Interviewer: The target is a DUF5655 domain-containing protein: MAQQRPASAESTPEQVFSNSPERLRIYEAVGRALSGAVPATVHTTISQVAFRNRRGFAYVWNPRRHLKTDVPAVLSIVLPRRLESSRFKEIVHPSPGVWMHHLELRTVEDIDDEVAGWLEEAFAAAG

The starting nanobody, numbered sequentially along its chain, is: QVQLVESGGGLVQPGRSLRLSCAASGYVFEYWFFAWYRQAPGKQRELVASIINDDYTYYADSVKGRFTISRDNGKNTVYLQMNSLKPEDTAVYYCNVGGINYWGQGTQVTVSS

Co-folded model of the target and the binder:
Amino acid sequence: MAQQRPASAESTPEQVFSNSPERLRIYEAVGRALSGAVPATVHTTISQVAFRNRRGFAYVWNPRRHLKTDVPAVLSIVLPRRLESSRFKEIVHPSPGVWMHHLELRTVEDIDDEVAGWLEEAFAAAG
Amino acid sequence: QVQLVESGGGLVQPGRSLRLSCAASGYVFEYWFFAWYRQAPGKQRELVASIINDDYTYYADSVKGRFTISRDNGKNTVYLQMNSLKPEDTAVYYCNVGGINYWGQGTQVTVSS
């Protein structure tokens, strides 16, 4: 059973992305790719926007709040398998059956059909 | 740079409990997973428990049912509640932020009569 996180009433995507129109456009493009394909729910925390089925499967966050970087946003995708793509800056395997893939997003065009397909697979696996 | 500080270790009798804390500071990925590892003398570090955004938790078989990993809401602090401690749990316990291999200094847990 997935643990439910208490909702953070103070947190908004605008706050996560530092009211940056550039970062918000990218975040919103992830949302559009998902809302057209799967019925994910959205949970916003201090540091990220989480997309959930029964469990969280995709997370969009503002790396500048945590790192010295010029990357506007990162999409982290959780799957029970490792994806074979050079697009990921990091792939983490924190436990058996859980692979987290970090994709740097620089423009809305980075959220293409390949990314949408990964998100659909991740949503299904998080059910 | 992420800095990790573990605390809460000590000498305890078998069957007792300890609560370890890991405070993270600096540039920290709040969405990142946190993990507790332990290393007994002469052994390699082993994964004890991990947590990703409260959505995914993992426990090694040797601690399942006795240890609980948790994360303070909205903070960069991770806990390991260790119940029903056994001499086999004696080790230095390390906190780790996965994916970028930041480690703390460790905190000693010794379980003996």

Designer: Every structure and outcome here is a computed prediction, with nothing measured.

Interviewer: What does the binder substitution I52->L do to the interaction?

Designer: Nothing notable; the predicted interaction holds, and the starting design remains the incumbent, the one to beat. Both side chains at this CDR2 position rest against target P94. The pose shifts, so binder L47 reaches P94 and binder D54 forms a salt bridge with target R55. Meanwhile, binder D55 loses its salt bridge to target R52, and binder Y56 lets go of target R55 and G56. The gains and losses may cancel.

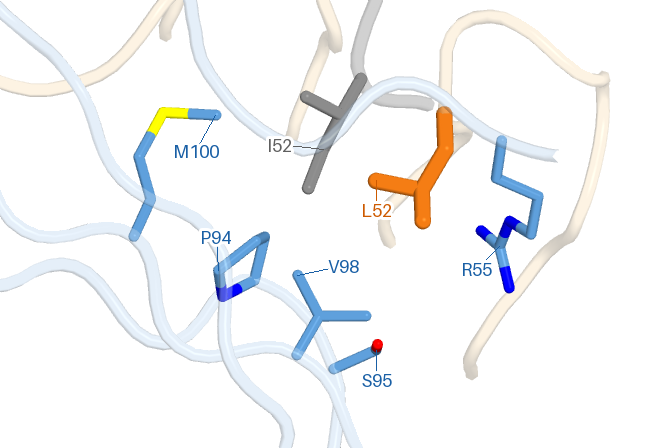
I52->L, with the old side chain gray, the new one orange, and target R55, P94, S95, V98 and M100 blue. Throughout, dashed lines are the polar contacts of just the one model drawn; some don't hold up in repeat predictions, and the text doesn't count them.

Interviewer: Would D54->E make a stronger or a weaker candidate?

Designer: Much stronger, by prediction, and it becomes the incumbent. Neither acidic side chain at this CDR2 position keeps a consistent contact with the target. The pose shifts and binder F29 meets target H66, so the benefit may be indirect, but the contacts don't explain its size.

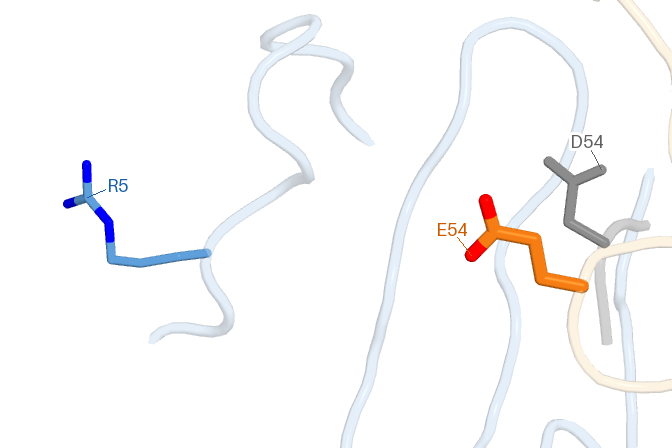
D54->E, shown with target R5.

Interviewer: Where does F29->T land relative to the incumbent?

Designer: Far below it in the predictions. Binder F29, in CDR1, lies against the rings of target W61 and H66. With threonine, no reliable binding arrangement emerges. Presumably this design depends on an aromatic contact that a small polar side chain cannot supply.

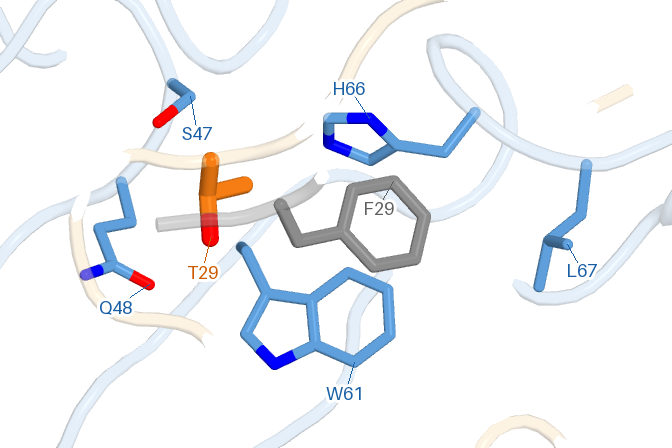
F29->T, shown with target Q48, W61, H66 and L67.

Interviewer: Predict which way Y27->D + Y31->R + D55->E shifts affinity.

Designer: Downward; predicted affinity drops sharply, and the binder's placement becomes uncertain. In the incumbent, Y27 touches target H66, and Y31 sits against target W61, M100 and H102. Binder D55 pairs with target R52, leans on R55 and hydrogen-bonds to the G56 backbone. Trading two CDR1 rings for charges could be costly, as could lengthening the aspartate, but this trial cannot separate them.

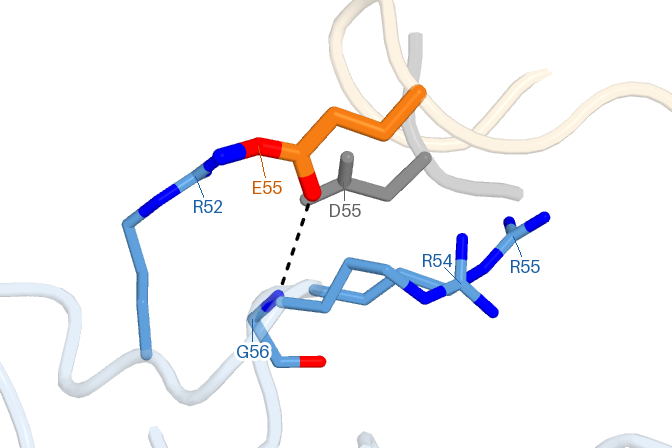
D55->E, shown with target R52, R54, R55 and G56.

Interviewer: Explain briefly how D55->K changes binding.

Designer: It severely erodes predicted binding, leaving no dependable pose. The binder's aspartate offers a negative charge to target R52, with target R55 alongside. Lysine puts a positive charge by those arginines, probably turning attraction into repulsion.

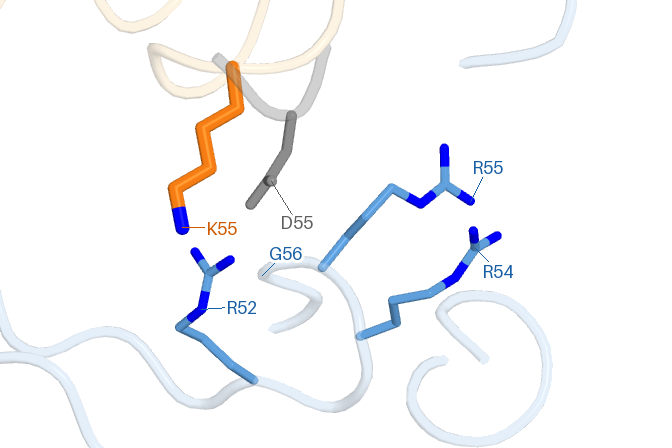
D55->K, overlaid on the incumbent's pose, with target R52, R54, R55 and G56.

Interviewer: Is binding enhanced by Y31->D + S50->N + D55->Q?

Designer: No, it is predicted to be greatly diminished, and the complex is unresolved. The binder gives up the ring against target W61, M100 and H102, alters the serine that hydrogen-bonds to the target P94 backbone, and neutralizes the charge facing target R52. Any of these could contribute.

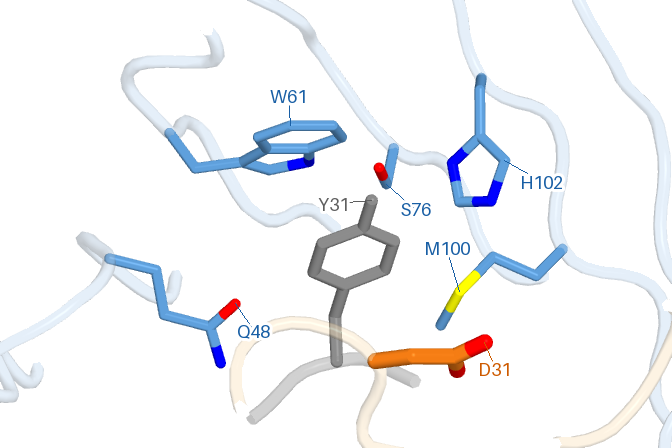
Y31->D, overlaid on the incumbent's pose, with target Q48, W61, M100 and H102.

Interviewer: What does D55->Y do to the interaction?

Designer: It loosens the modelled interaction drastically, with no trustworthy placement left. Tyrosine can stack against arginine, but it cannot replace the salt bridge to target R52. Its ring may also be too bulky where aspartate approaches the target G56 backbone.

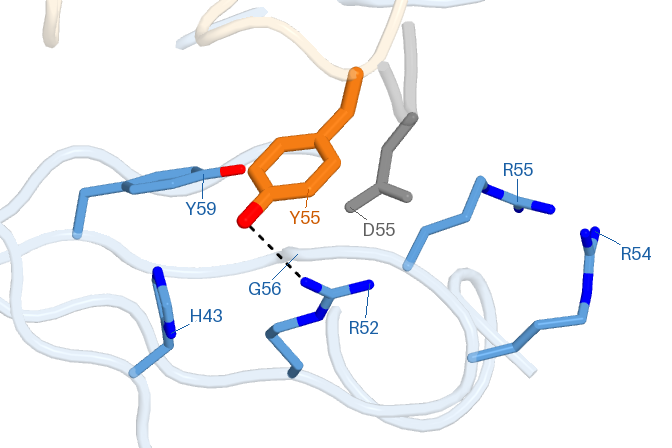
D55->Y, shown with target R52, R55, G56 and Y59.

Interviewer: Would D55->E alone be a stronger or a weaker candidate?

Designer: Much weaker, the prediction suggests, again without a settled pose. Glutamate keeps the charge and adds just one methylene. I infer that reach matters as well as charge for engaging target R52 and the G56 backbone together. This substitution could also suffice to explain the earlier combination containing it.

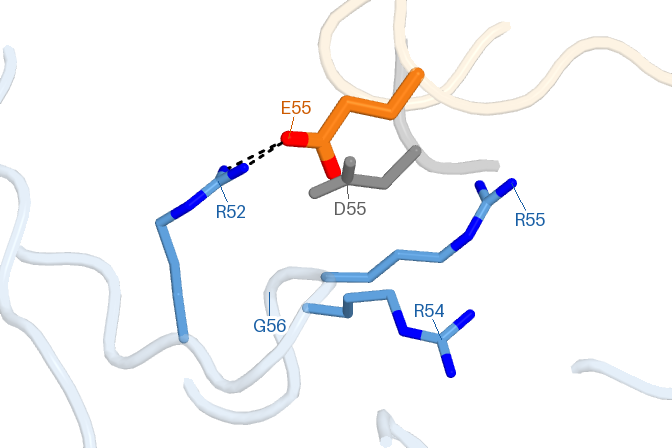
D55->E, shown with target R52, R54, R55 and G56.

Interviewer: Where does N53->L land relative to the incumbent?

Designer: Far below it, as computed. Binder N53, in CDR2, hydrogen-bonds to target Y59, whereas leucine presses against Y59 and M100. The pose shifts and binder Y27 gains target L67, but binder D55 loses its contact with target R55 and its bond to the G56 backbone. Accommodating leucine may pull that sensitive aspartate out of place.

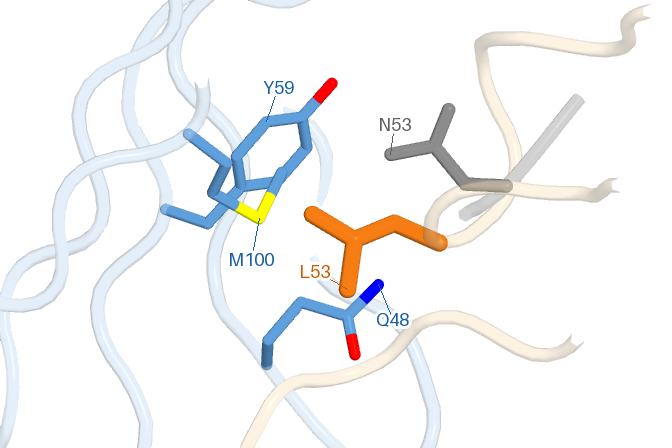
N53->L, with the old binder overlaid on the new pose, beside target Q48, Y59 and M100.

Interviewer: In which direction does F33->M + Y58->R + G99->D move affinity?

Designer: Downward; a large drop is expected. Methionine keeps the phenylalanine's contacts with target V92 and P94. Binder position 58 leaves target S95 and P96 to hydrogen-bond with H93. In CDR3, where glycine only grazes target E90 and V92, aspartate contacts V92 and bonds to H102.

The pose shifts and CDR1 gains other contacts, but binder Y31 loses target W61, and binder D55 loses target R52 and R55. Those losses plausibly outweigh the new bonds, though no single substitution can be blamed.

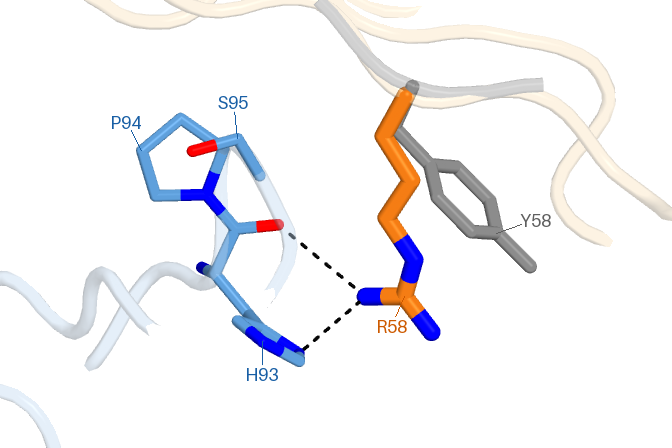
Y58->R, with the old binder overlaid on the new pose, beside target H93, P94 and S95.

Interviewer: How does Y56->R change binding?

Designer: It erodes predicted binding badly, and no convincing complex remains. Binder Y56, in CDR2, lies against target R55, V78 and V98 while hydrogen-bonding to the G56 backbone. Arginine probably suits the valines poorly, and it brings a like charge toward R55.

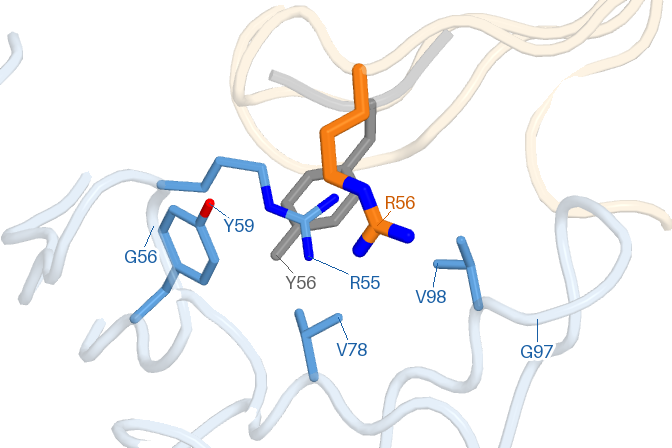
Y56->R, overlaid on the incumbent's pose, with target R55, G56, V78 and V98.

Interviewer: Is binding enhanced by Y31->H?

Designer: Yes, predicted binding is enhanced, and H31 joins E54 in the incumbent. Tyrosine contacts target W61, M100 and H102. Histidine stays against W61 and M100 and adds hydrogen bonds to target Q48 and W61, while binder E30 also reaches Q48. A smaller ring with polar nitrogens seems to suit this partly polar patch.

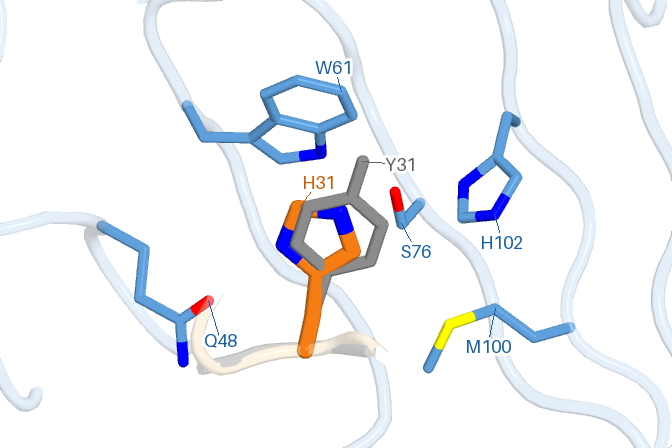
Y31->H, shown with target Q48, W61, M100 and H102.

Interviewer: Say what F29->T + F33->S + I100->P does to the interaction.

Designer: It tightens the modelled interaction, and all three substitutions carry forward. Binder position 29 goes from contacting target W61, H66 and L67 to merely brushing W61. Position 33 keeps target P94 but releases V92. In CDR3, proline skims target E90, where isoleucine has no lasting contact.

Elsewhere, binder W32 settles against target E90 with a hydrogen bond, and the binder H31 backbone bonds to target H102, although binder E30 loses target T45 and Q48. Smaller side chains may let CDR1 seat differently, but the credit belongs to the set. F29->T alone is very damaging in the earlier design, so its surroundings appear to matter.

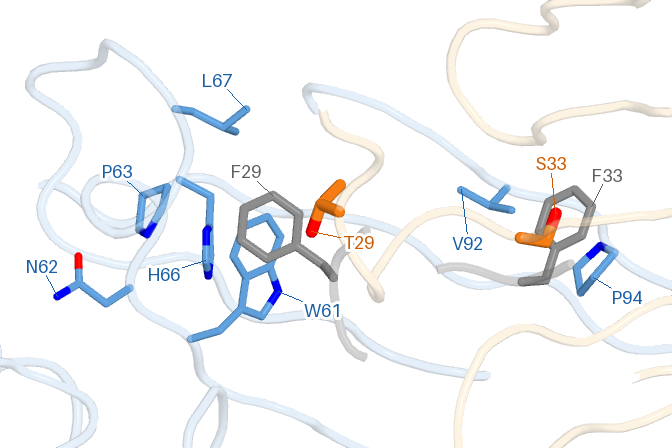
F29->T + F33->S, shown with target W61, H66, L67, V92 and P94.

Interviewer: Would Y27->V be a stronger or a weaker candidate?

Designer: Neither; it is predicted to be about equivalent, so the incumbent keeps Y27. Tyrosine rests on target H66, while valine makes only glancing contact with H66 and L67. Binder T29 picks up H66, which may compensate.

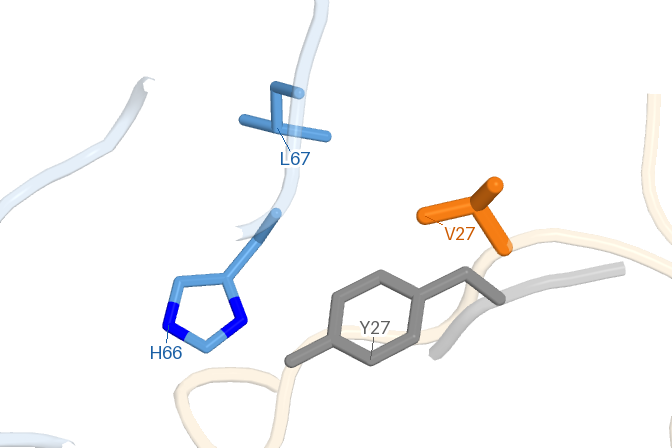
Y27->V, shown with target H66 and L67.

Interviewer: Where does S50->F land relative to the incumbent?

Designer: Far below it, with no reliable predicted pose. Binder S50, in CDR2, sits against target P94 and hydrogen-bonds to its backbone. Phenylalanine removes the hydroxyl and probably crowds that close approach.

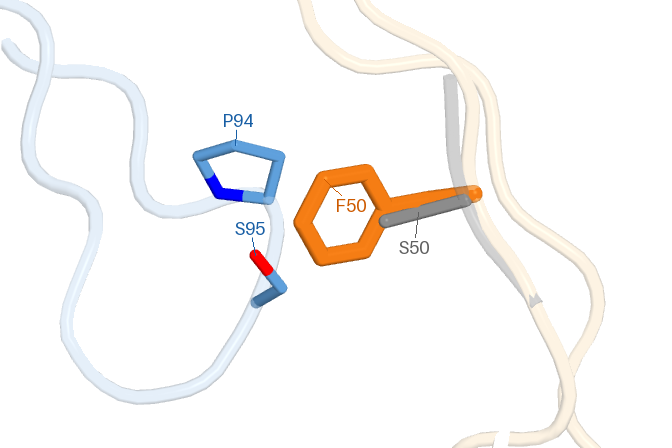
S50->F, overlaid on the incumbent's pose, with target P94 and S95.

Interviewer: Predict the direction in which Y58->F shifts affinity.

Designer: Neither direction; computed affinity is about unchanged, and Y58 stays. Both rings cover target S95 and P96, suggesting that the ring does the work at this CDR2 position and the hydroxyl adds little.

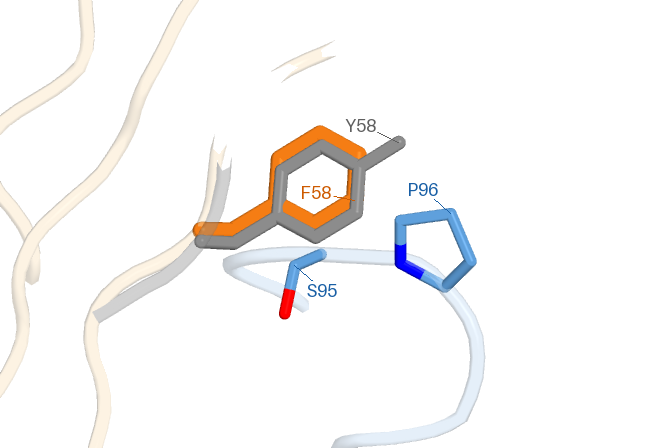
Y58->F, shown with target S95 and P96.

Interviewer: Explain how N53->V changes binding.

Designer: It boosts predicted binding and becomes the incumbent. At this stage binder N53 touches target Y59 without a hydrogen bond. Valine keeps Y59 and adds target M100, a reasonable partner for a nonpolar side chain. Leucine reaches the same pair in its trial but disturbs binder D55, so the shorter valine may fit more easily. The surrounding design also differs, however, so size is not isolated.

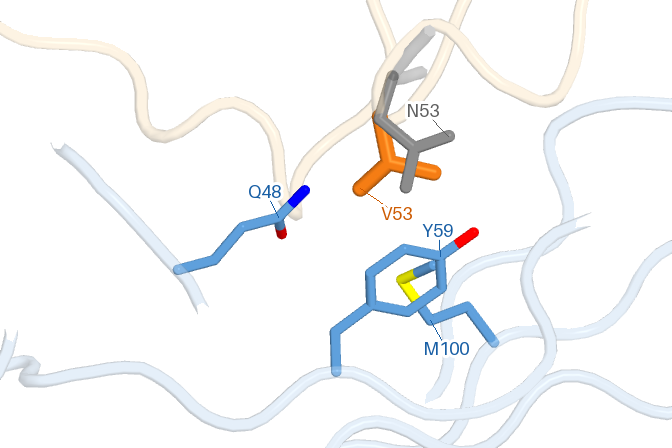
N53->V, shown with target Q48, Y59 and M100.

Interviewer: Which design comes out best overall?

Designer: The one carrying F29->T + Y31->H + F33->S + N53->V + D54->E + I100->P. It is predicted to be far better than the start, with a confidently modelled interface: QVQLVESGGGLVQPGRSLRLSCAASGYVTEHWSFAWYRQAPGKQRELVASIIVEDYTYYADSVKGRFTISRDNGKNTVYLQMNSLKPEDTAVYYCNVGGPNYWGQGTQVTVSS

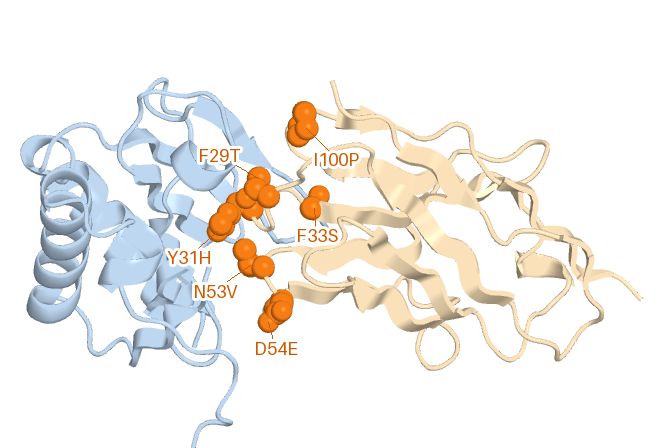
The final complex, with the target pale blue, the binder pale orange, and side chains that differ from the start as orange spheres.

Interviewer: What does this target want from a binder?

Designer: The predictions favor a closely fitted CDR2. They call for aspartate at binder position 55 to pair with target R52, tyrosine at 56 against target R55, V78 and V98, and a small hydrogen-bonding serine at 50 beside target P94. Around these, they favor compact valine at 53 against target Y59 and M100, an aliphatic side chain at 52, and an aromatic ring at 58 over target S95 and P96. Glutamate is preferred at 54, for reasons the contacts leave unclear.

In CDR1, they favor histidine at 31 facing target Q48 and W61. Binder T29, S33 and CDR3's P100 are supported as a group, in whose presence binder W32 engages target E90. Position 27 tolerates valine.

The predictions argue against replacing binder D55, even with glutamate, and against arginine at 56, a bulky ring at 50, or, in the setting tried, leucine at 53 or threonine at 29 by itself. New contacts appear to be a poor trade when they loosen the binder's hold on the target's arginine patch.